# Reshaping a nanobody's loops against a CoA-binding domain

The target is a bacterial CoA-binding domain-containing protein, and the sequence used here may be just one domain of it.

Target sequence: MDLKEIMNYKTYVVLGSTDNEEKYAYKIKKTLLENDCLAVGVPKDYQSIDEVPFEIDVLDFCINPKFGLELLKNSTKNIKAAVFQPGAENQDIENILKEKNIPFIKGCLLVGCSLYGKK

The binder is a nanobody, a single antibody domain with three variable loops, CDR1 to CDR3.

Starting sequence: QVQLQESGGGLVQAGGSLRLSCAASERTSSIFAVGWFRQAPGREREFLAQIYRPAGVTYYAESVKDRTTISRDNAKNTVYLEMNNLNADDTGIYFCAALVGAGGPRPGEFDYWGQGTQVTVSS

Predicted complex (target, then binder):
């Protein structure tokens, strides 16, 4: 699975500071919305992954790995794929994703939108 | 400010269907999602469905998802709710509501509300 395949999905949850214009998570959420993807932030738009009403295609880790681990551990939501932004990866998170059979990659969603975005 | 106007209510025979419209005063680009709720006398408002502007993603309450469809016409700035196989428990005031940001399905999370349209199901 690669970044091109990820960008075929429609619904995204961005873990991170999606309300802070200076943060990568904000730019990712904004760029996804500009490319006709449904994107929401956790914990900023919803407090947890399970509070997101819609089916989640992609979970994007753009948050301190300690907090990302906590959010994922507390979730029972079905997730089709995950992406790690630089610095967000964590072995415990990856182990949970493998146990749940959720494929994941390390990759930049801004690059994904630039190369494969729907305009 | 967003102004929402529901239409399409009225008297419907049990087993019948309805189609409600929610016309918005602003272009859909400023509205993130539109939802439909209903309220029977003496009861709390009940979430039915919502549709998101990005990608047209829909979300339905489990209690009605097998007979309910939410859709939109962006050219008319209008969102529709269709519901089939109506029964007396479907009687109530139906409201559309809009989100300008992420939220829902709880009523208190919606930013703008229409005035509602009465639906009465008779046997």
């Amino acid at each position: 699975m690669d970044l091109k395949e990820i960008m075929n999905y429609k619904t995204y949850v961005v873990l991170g500071s999606t309300d802070n214009e200076e943060k990568y998570a904000y730019k990712i959420k904004k760029t996804l919305l500009e490319n006709d993807c449904l994107a929401v932030g956790v914990p900023k738009d919803y407090q947890s992954i399970d509070e997101v009403p819609f089916e989640i295609d992609v979970l994007d880790f753009c948050i301190n790995p300690k907090f990302g681990l906590e959010l994922l551990k507390n979730s029972t939501k079905n997730i089709k794929a995950a992406v790690f932004q630089p610095g967000a990866e964590n072995q415990d998170i990856e182990n949970i994703l493998k146990e749940k059979n959720i494929p994941f990659i390390k990759g930049c969603l801004l690059v994904g939108c630039s190369l494969y975005g729907k305009k | 400010q967003v102004q929402l106007q529901e239409s399409g209510g009225g008297l419907v025979q049990a087993g019948g269907s309805l189609r409600l419209s929610c016309a918005a005063s602003e272009r859909t680009s400023s509205i993130f999602a539109v939802g439909w709720f209903r309220q029977a006398p003496g009861r709390e408002r009940e979430f039915l469905a919502q549709i998101y502007r990005p990608a047209g993603v829909t979300y339905y309450a489990e209690s009605v998802k097998d007979r309910t469809t939410i859709s939109r016409d962006n050219a008319k700035n209008t969102v529709y709710l269709e519901m089939n196989n109506l029964n007396a428990d479907d009687t109530g005031i139906y409201f559309c509501a809009a989100l300008v940001g992420a939220g829902g399905p709880r009523p208190g999370e919606f930013d703008y509300w229409g005035q509602g349209t009465q639906v009465t199901v008779s046997s």

Numbering runs sequentially along each chain and follows no antibody scheme. The site on the target spans strand residues Thr11, Leu38 and Val40, helix residues Leu33 and Glu51, and loop residues Lys10, Asp36, Cys37, Asp45, Tyr46, Pro53 and Phe54.

Every structure and every verdict on binding here is a computed prediction, with no measurement behind it. Each round makes a replacement in the incumbent, the best design so far, and compares the two.

## Tyr59→His

What happens when the binder's Tyr59, in CDR2, becomes histidine? Predicted affinity is lower, so the starting design stays. Tyrosine rests against the target's Pro53, whereas histidine makes a hydrogen bond to that residue's backbone. The polar contact apparently cannot repay the loss of a broad ring against proline.

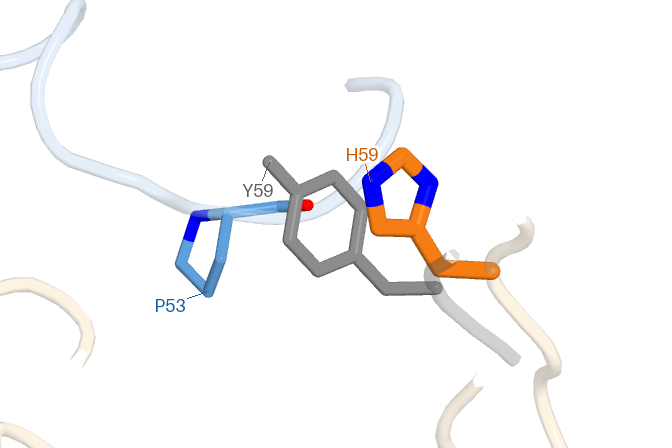
Tyr59→His beside the target's Pro53, with the old side chain in gray, the new one in orange and target residues in blue. Only one of the repeated predictions is pictured each time, with dashes for its possible hydrogen bonds; the discussion ignores those that don't recur across predictions.

## Pro54→Tyr

How does tyrosine fare in place of the binder's Pro54, also in CDR2? Predicted binding is much stronger, and this variant becomes the incumbent. Proline touches the target's Leu33 and Leu38, and tyrosine keeps both while reaching Cys37. Nearby, the binder's Tyr52 gains a hydrogen bond to the target's Pro53 backbone, and its Tyr59 meets the target's Phe54. The larger ring probably covers this mostly nonpolar patch better and helps seat the whole loop.

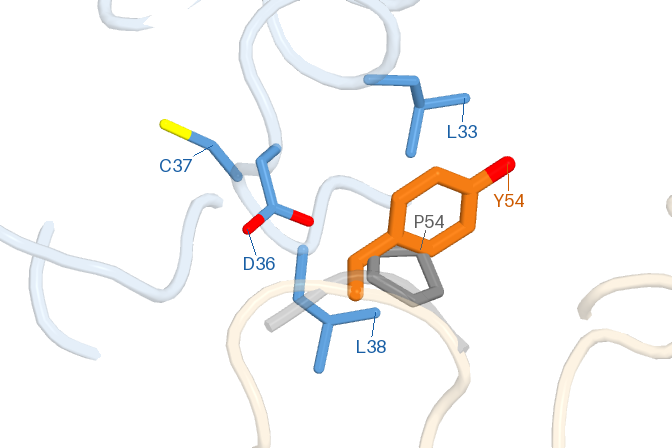
Pro54→Tyr with the target's Leu33, Asp36, Cys37 and Leu38.

## Ala102→Pro

What does proline do at the binder's position 102, in CDR3? It is predicted to stabilize the complex and is carried forward. In the incumbent, alanine leans on the target's Asp45, while proline contacts Val40 and Tyr46 as well. The binder's Tyr54 also picks up the target's Asp36. Proline adds nonpolar surface and restricts the backbone, and either could help in this glycine-rich loop.

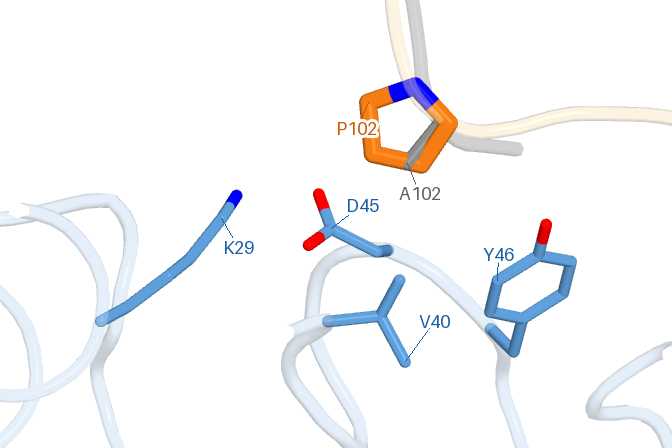
Ala102→Pro with the target's Lys29, Val40, Asp45 and Tyr46.

## Ala55→Thr

And threonine for the binder's Ala55, in CDR2? The variant comes out far behind in the prediction and is dropped. Alanine sits against the target's Lys10, with its backbone hydrogen-bonded to Asp36. With threonine, the nanobody cannot be placed reliably. A branched side chain may crowd this close approach, though no dependable structure shows it.

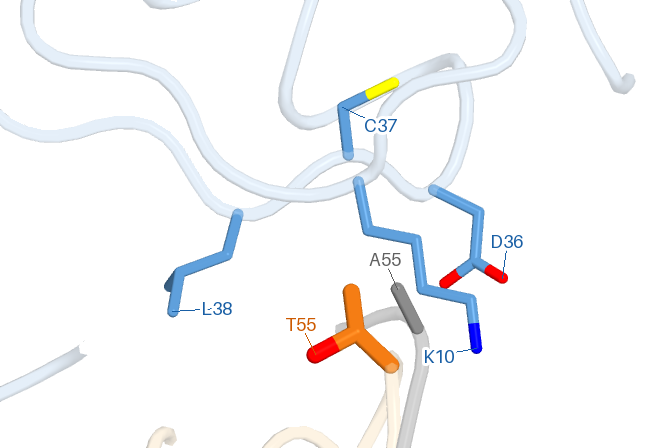
Ala55→Thr laid onto the earlier design's pose, near the target's Lys10, Asp36, Cys37 and Leu38.

## Phe32→Asp

What follows from putting aspartate at the binder's Phe32, in CDR1? Predicted affinity is far lower, and phenylalanine stays. Its ring lies against the target's Leu38, whereas the aspartate variant has no trustworthy docked arrangement. A small, charged group is likely a poor substitute for an aromatic face beside leucine.

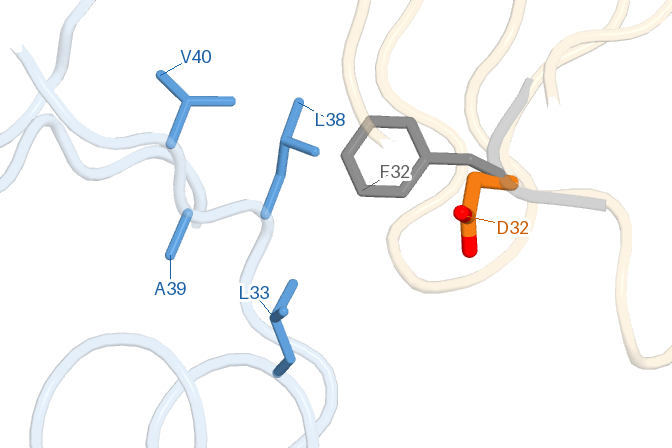
Phe32→Asp laid onto the earlier design's pose, near the target's Leu33, Leu38, Ala39 and Val40.

## Gln50→Glu

How does the design respond when its CDR2 residue Gln50 becomes glutamate? The replacement is predicted to destabilize the complex severely and is set aside. Glutamine only grazes the target's Pro53, and glutamate makes no lasting contact. In CDR3, the binder's Pro102 loses the target's Val40, and its Pro105 loses Pro53. So faint an original contact does not explain the drop. Perhaps a negative charge is unwelcome near this acidic target, or glutamine helps support CDR3.

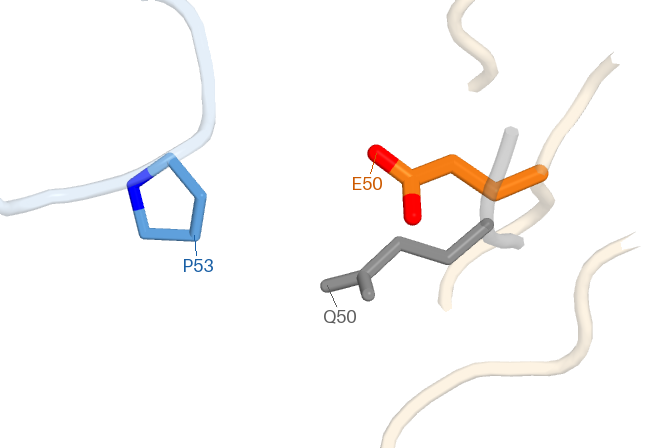
Gln50→Glu beside the target's Pro53.

## Pro102→Gly

What if the binder's Pro102 becomes glycine? Predicted binding is much weaker, so proline remains. Its contacts with the target's Val40, Asp45 and Tyr46 give way to light brushes with Lys29 and Asp45. The binder's Gly103 also loses its backbone hydrogen bond to the target's Tyr46, and its Pro105 leaves Pro53. The predicted order, proline over alanine and glycine, suggests that this position rewards stiffness, some nonpolar bulk, or both.

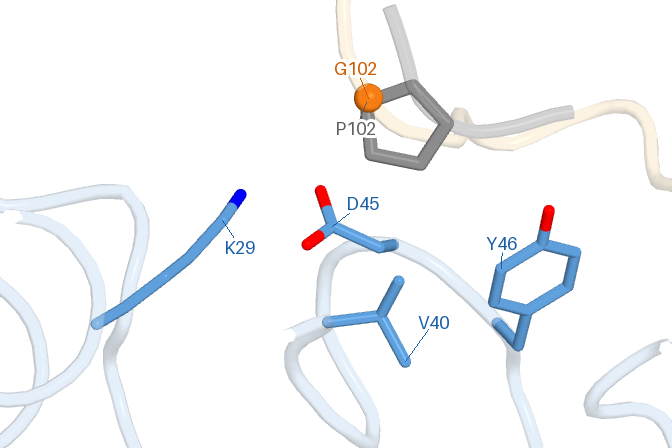
Pro102→Gly with the target's Lys29, Val40, Asp45 and Tyr46.

## Phe32→Met

Where does methionine at the binder's position 32 leave the design? Far behind the incumbent in the prediction, so it is not kept. Methionine only skims the target's Leu38, where phenylalanine sits snugly. The binder's Tyr54 and Pro102 also lose the target's Asp36 and Val40, respectively. Since both aspartate and methionine fall short, the flat, rigid ring seems to matter beyond simply being hydrophobic.

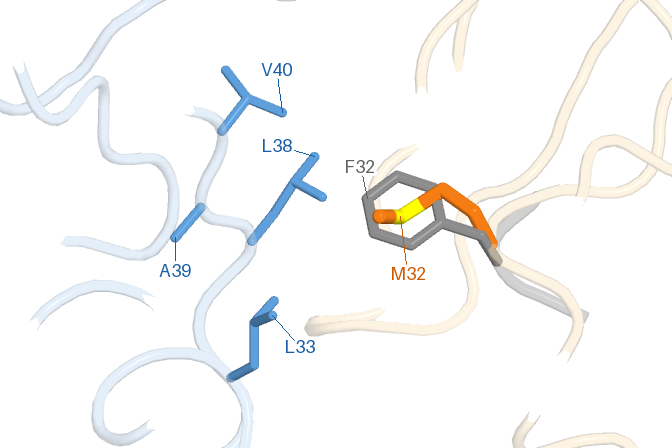
Phe32→Met with the target's Leu33, Leu38, Ala39 and Val40.

## Tyr54→Arg

How does arginine compare with the binder's Tyr54? Predicted affinity is much lower, and the incumbent stands. Arginine forms a salt bridge with the target's Asp36 and a hydrogen bond to the Glu34 backbone, but gives up tyrosine's packing along Leu33, Cys37 and Leu38.

The binder's Ala55 shifts too, moving its backbone hydrogen bond from the target's Asp36 to Lys10 and its packing from Lys10 to Cys37 and Leu38. The binder's Pro105 loses the target's Pro53. Polar bonds must compete with water, which may be why they fail to replace the ring's coverage.

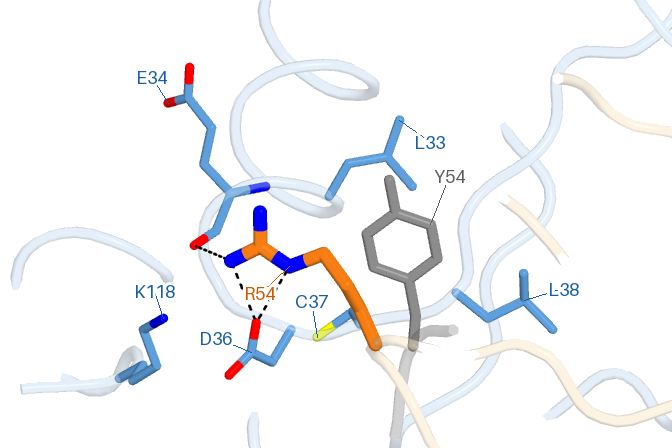
Tyr54→Arg with the target's Leu33, Glu34, Asp36, Cys37, Leu38 and Lys118.

## Tyr52→Leu

What does leucine do in place of the binder's Tyr52, in CDR2? It is predicted to destabilize the complex greatly and is discarded. Tyrosine spans the target's Leu38 and Phe54 and hydrogen-bonds to the Pro53 backbone. The leucine variant yields no reliable binding geometry. Leucine is nonpolar, but it lacks the ring, reach and hydroxyl, any of which could matter.

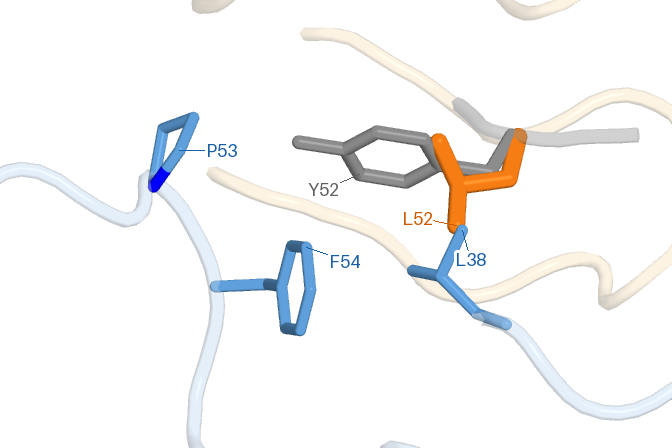
Tyr52→Leu laid onto the earlier design's pose, near the target's Leu38, Pro53 and Phe54.

## Gly104→Leu

And leucine for the binder's Gly104, in CDR3? This variant comes out ahead in the prediction and takes over as the incumbent. Glycine makes only glancing contact with the target's Tyr46 and Pro53, while leucine settles against Tyr46. The gain plausibly comes from giving that aromatic ring a nonpolar partner where there was no side chain.

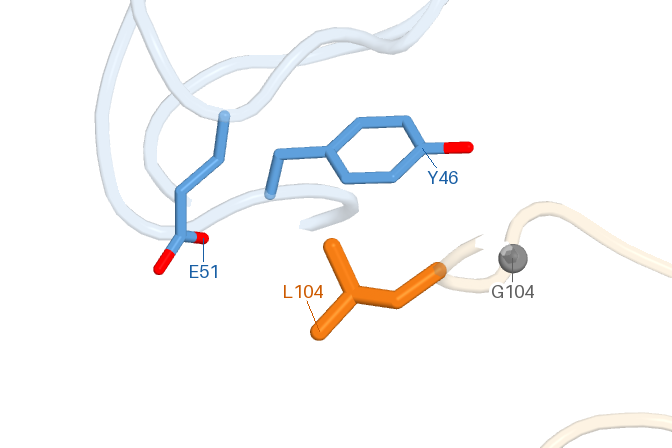
Gly104→Leu with the target's Tyr46 and Glu51.

## Tyr52→Thr

What is the effect of threonine at the binder's position 52? Predicted binding is far weaker, so tyrosine is retained. As with leucine, the nanobody's placement becomes uncertain. Threonine has a hydroxyl, but is probably too short to stand in for tyrosine against the target's Leu38, Phe54 and Pro53 backbone. Both results point to a need for a long aromatic side chain.

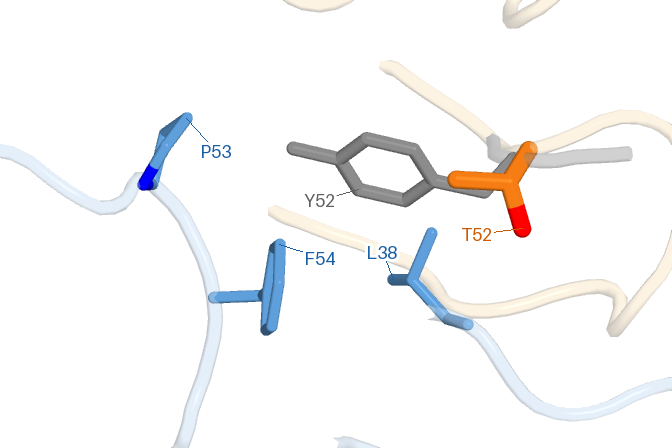
Tyr52→Thr laid onto the earlier design's pose, near the target's Leu38, Pro53 and Phe54.

## Tyr54→Pro

What happens if the binder's Tyr54 reverts to proline in the current incumbent? Predicted affinity falls a long way, and the reversion is rejected. Proline holds on to the target's Leu33 and Leu38 but misses Asp36 and Cys37. The binder's Tyr52 also loses its hydrogen bond to the target's Pro53 backbone. That bond first appeared with Tyr54, which supports the idea that the two tyrosines work together.

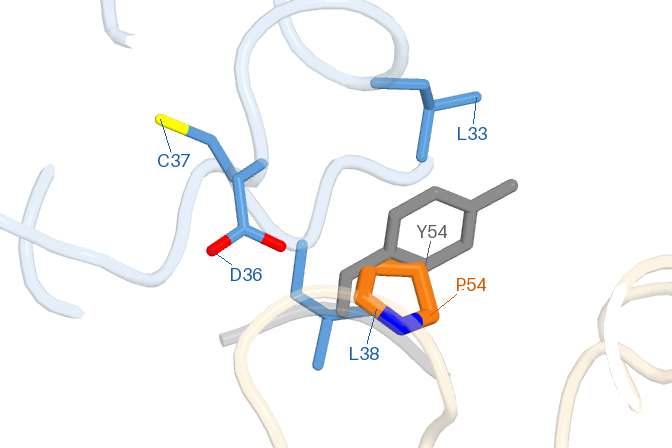
Tyr54→Pro with the target's Leu33, Asp36, Cys37 and Leu38.

## Tyr54→Arg, with Leu104 present

How does arginine at position 54 fare now that the binder carries Leu104? It again comes out far behind in the prediction, leaving the incumbent in place. The salt bridge to the target's Asp36 returns, this time with a hydrogen bond to the Leu33 backbone, and tyrosine's packing is gone. The binder's Ala55 again swaps its backbone bond from the target's Asp36 to Lys10, and its Tyr52 loses the bond to Pro53. In both backgrounds, aromatic coverage appears to be worth more than a charge pair.

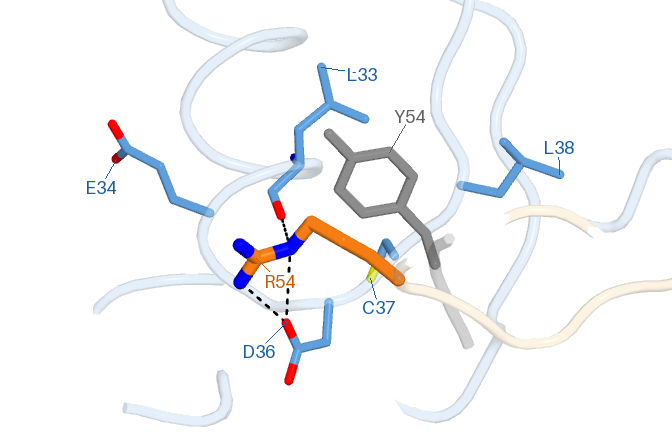
Tyr54→Arg with the target's Leu33, Glu34, Asp36, Cys37 and Leu38.

## Phe32→Val

What about valine for the binder's Phe32? Predicted binding is much weaker, and phenylalanine is kept. No convincing complex emerges, so the new contacts cannot be read. Valine is presumably too short to cover the target's Leu38. Together with aspartate and methionine, it suggests that the ring's size and shape are what count.

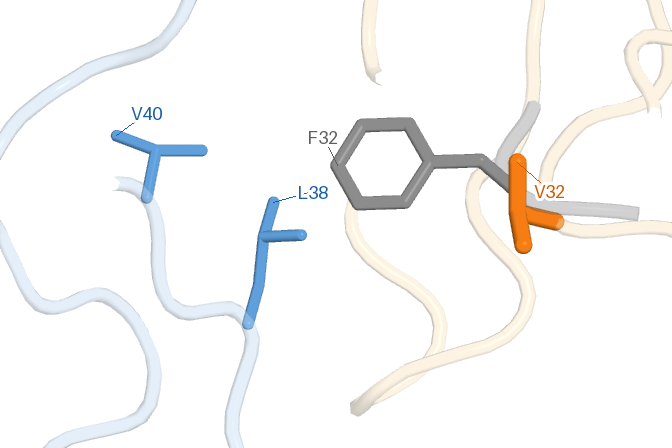
Phe32→Val laid onto the earlier design's pose, near the target's Leu38 and Val40.

## Pro105→Lys

How does lysine do in place of the binder's Pro105, in CDR3? The replacement is predicted to destabilize the complex sharply and is not adopted. Proline rests on the target's Pro53, whereas lysine just brushes Asp45 and Tyr46. The binder's Gly103 and Leu104 both lose their hold on the target's Tyr46, and its Tyr54 loses Asp36, although its Pro107 gains Glu51. Removing proline's constraint seems to let the loop rearrange at the expense of its neighbours.

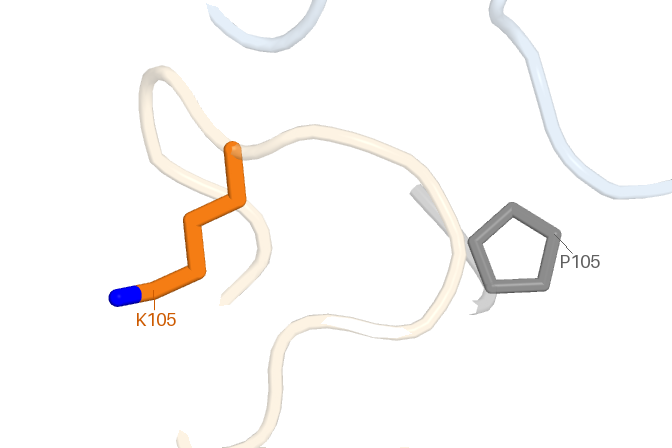
Pro105→Lys with the old binder laid onto the new pose, where no target residue is close enough to be drawn.

## What this target wants from a binder

The best design carries Pro54→Tyr + Ala102→Pro + Gly104→Leu. Its predicted binding is far stronger than that of the start, and its interface is modelled with confidence.

Final sequence: QVQLQESGGGLVQAGGSLRLSCAASERTSSIFAVGWFRQAPGREREFLAQIYRYAGVTYYAESVKDRTTISRDNAKNTVYLEMNNLNADDTGIYFCAALVGPGLPRPGEFDYWGQGTQVTVSS

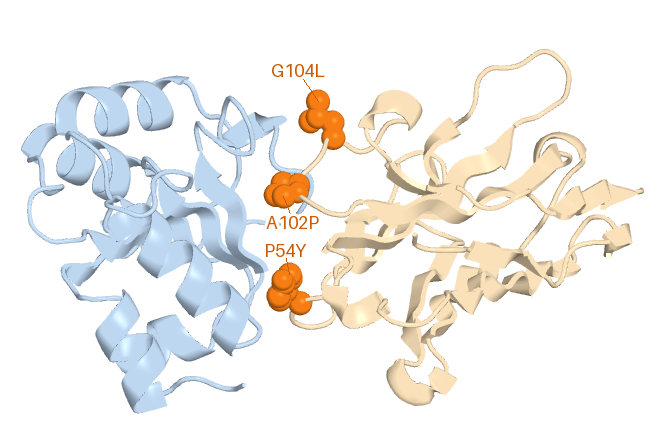
The final complex, with the target in pale blue, the binder in pale orange and the side chains that differ from the start as orange spheres.

The predictions favor aromatic coverage around the target's Leu38, which meets the binder's Phe32, Tyr52 and Tyr54, along with the untested Val57. Tyr54 extends that coverage from the target's Leu33 to Cys37, while the binder's Tyr52 and Tyr59 engage the target's Pro53 and Phe54. Nearby, the binder does better with a small Ala55, its backbone bonded to the target's Asp36, and with a neutral Gln50.

In CDR3, the predictions favor a constrained loop with nonpolar side chains. The binder's Pro102 lies against the target's Asp45 and Tyr46, its Gly103 backbone bonds to Tyr46, its Leu104 covers that same residue, and its Pro105 meets the target's Pro53.

They disfavor trading the binder's aromatic rings for smaller or more flexible side chains, branching at position 55, and loosening the CDR3 prolines. Every charged replacement tried also lowers predicted affinity, even when it forms a salt bridge.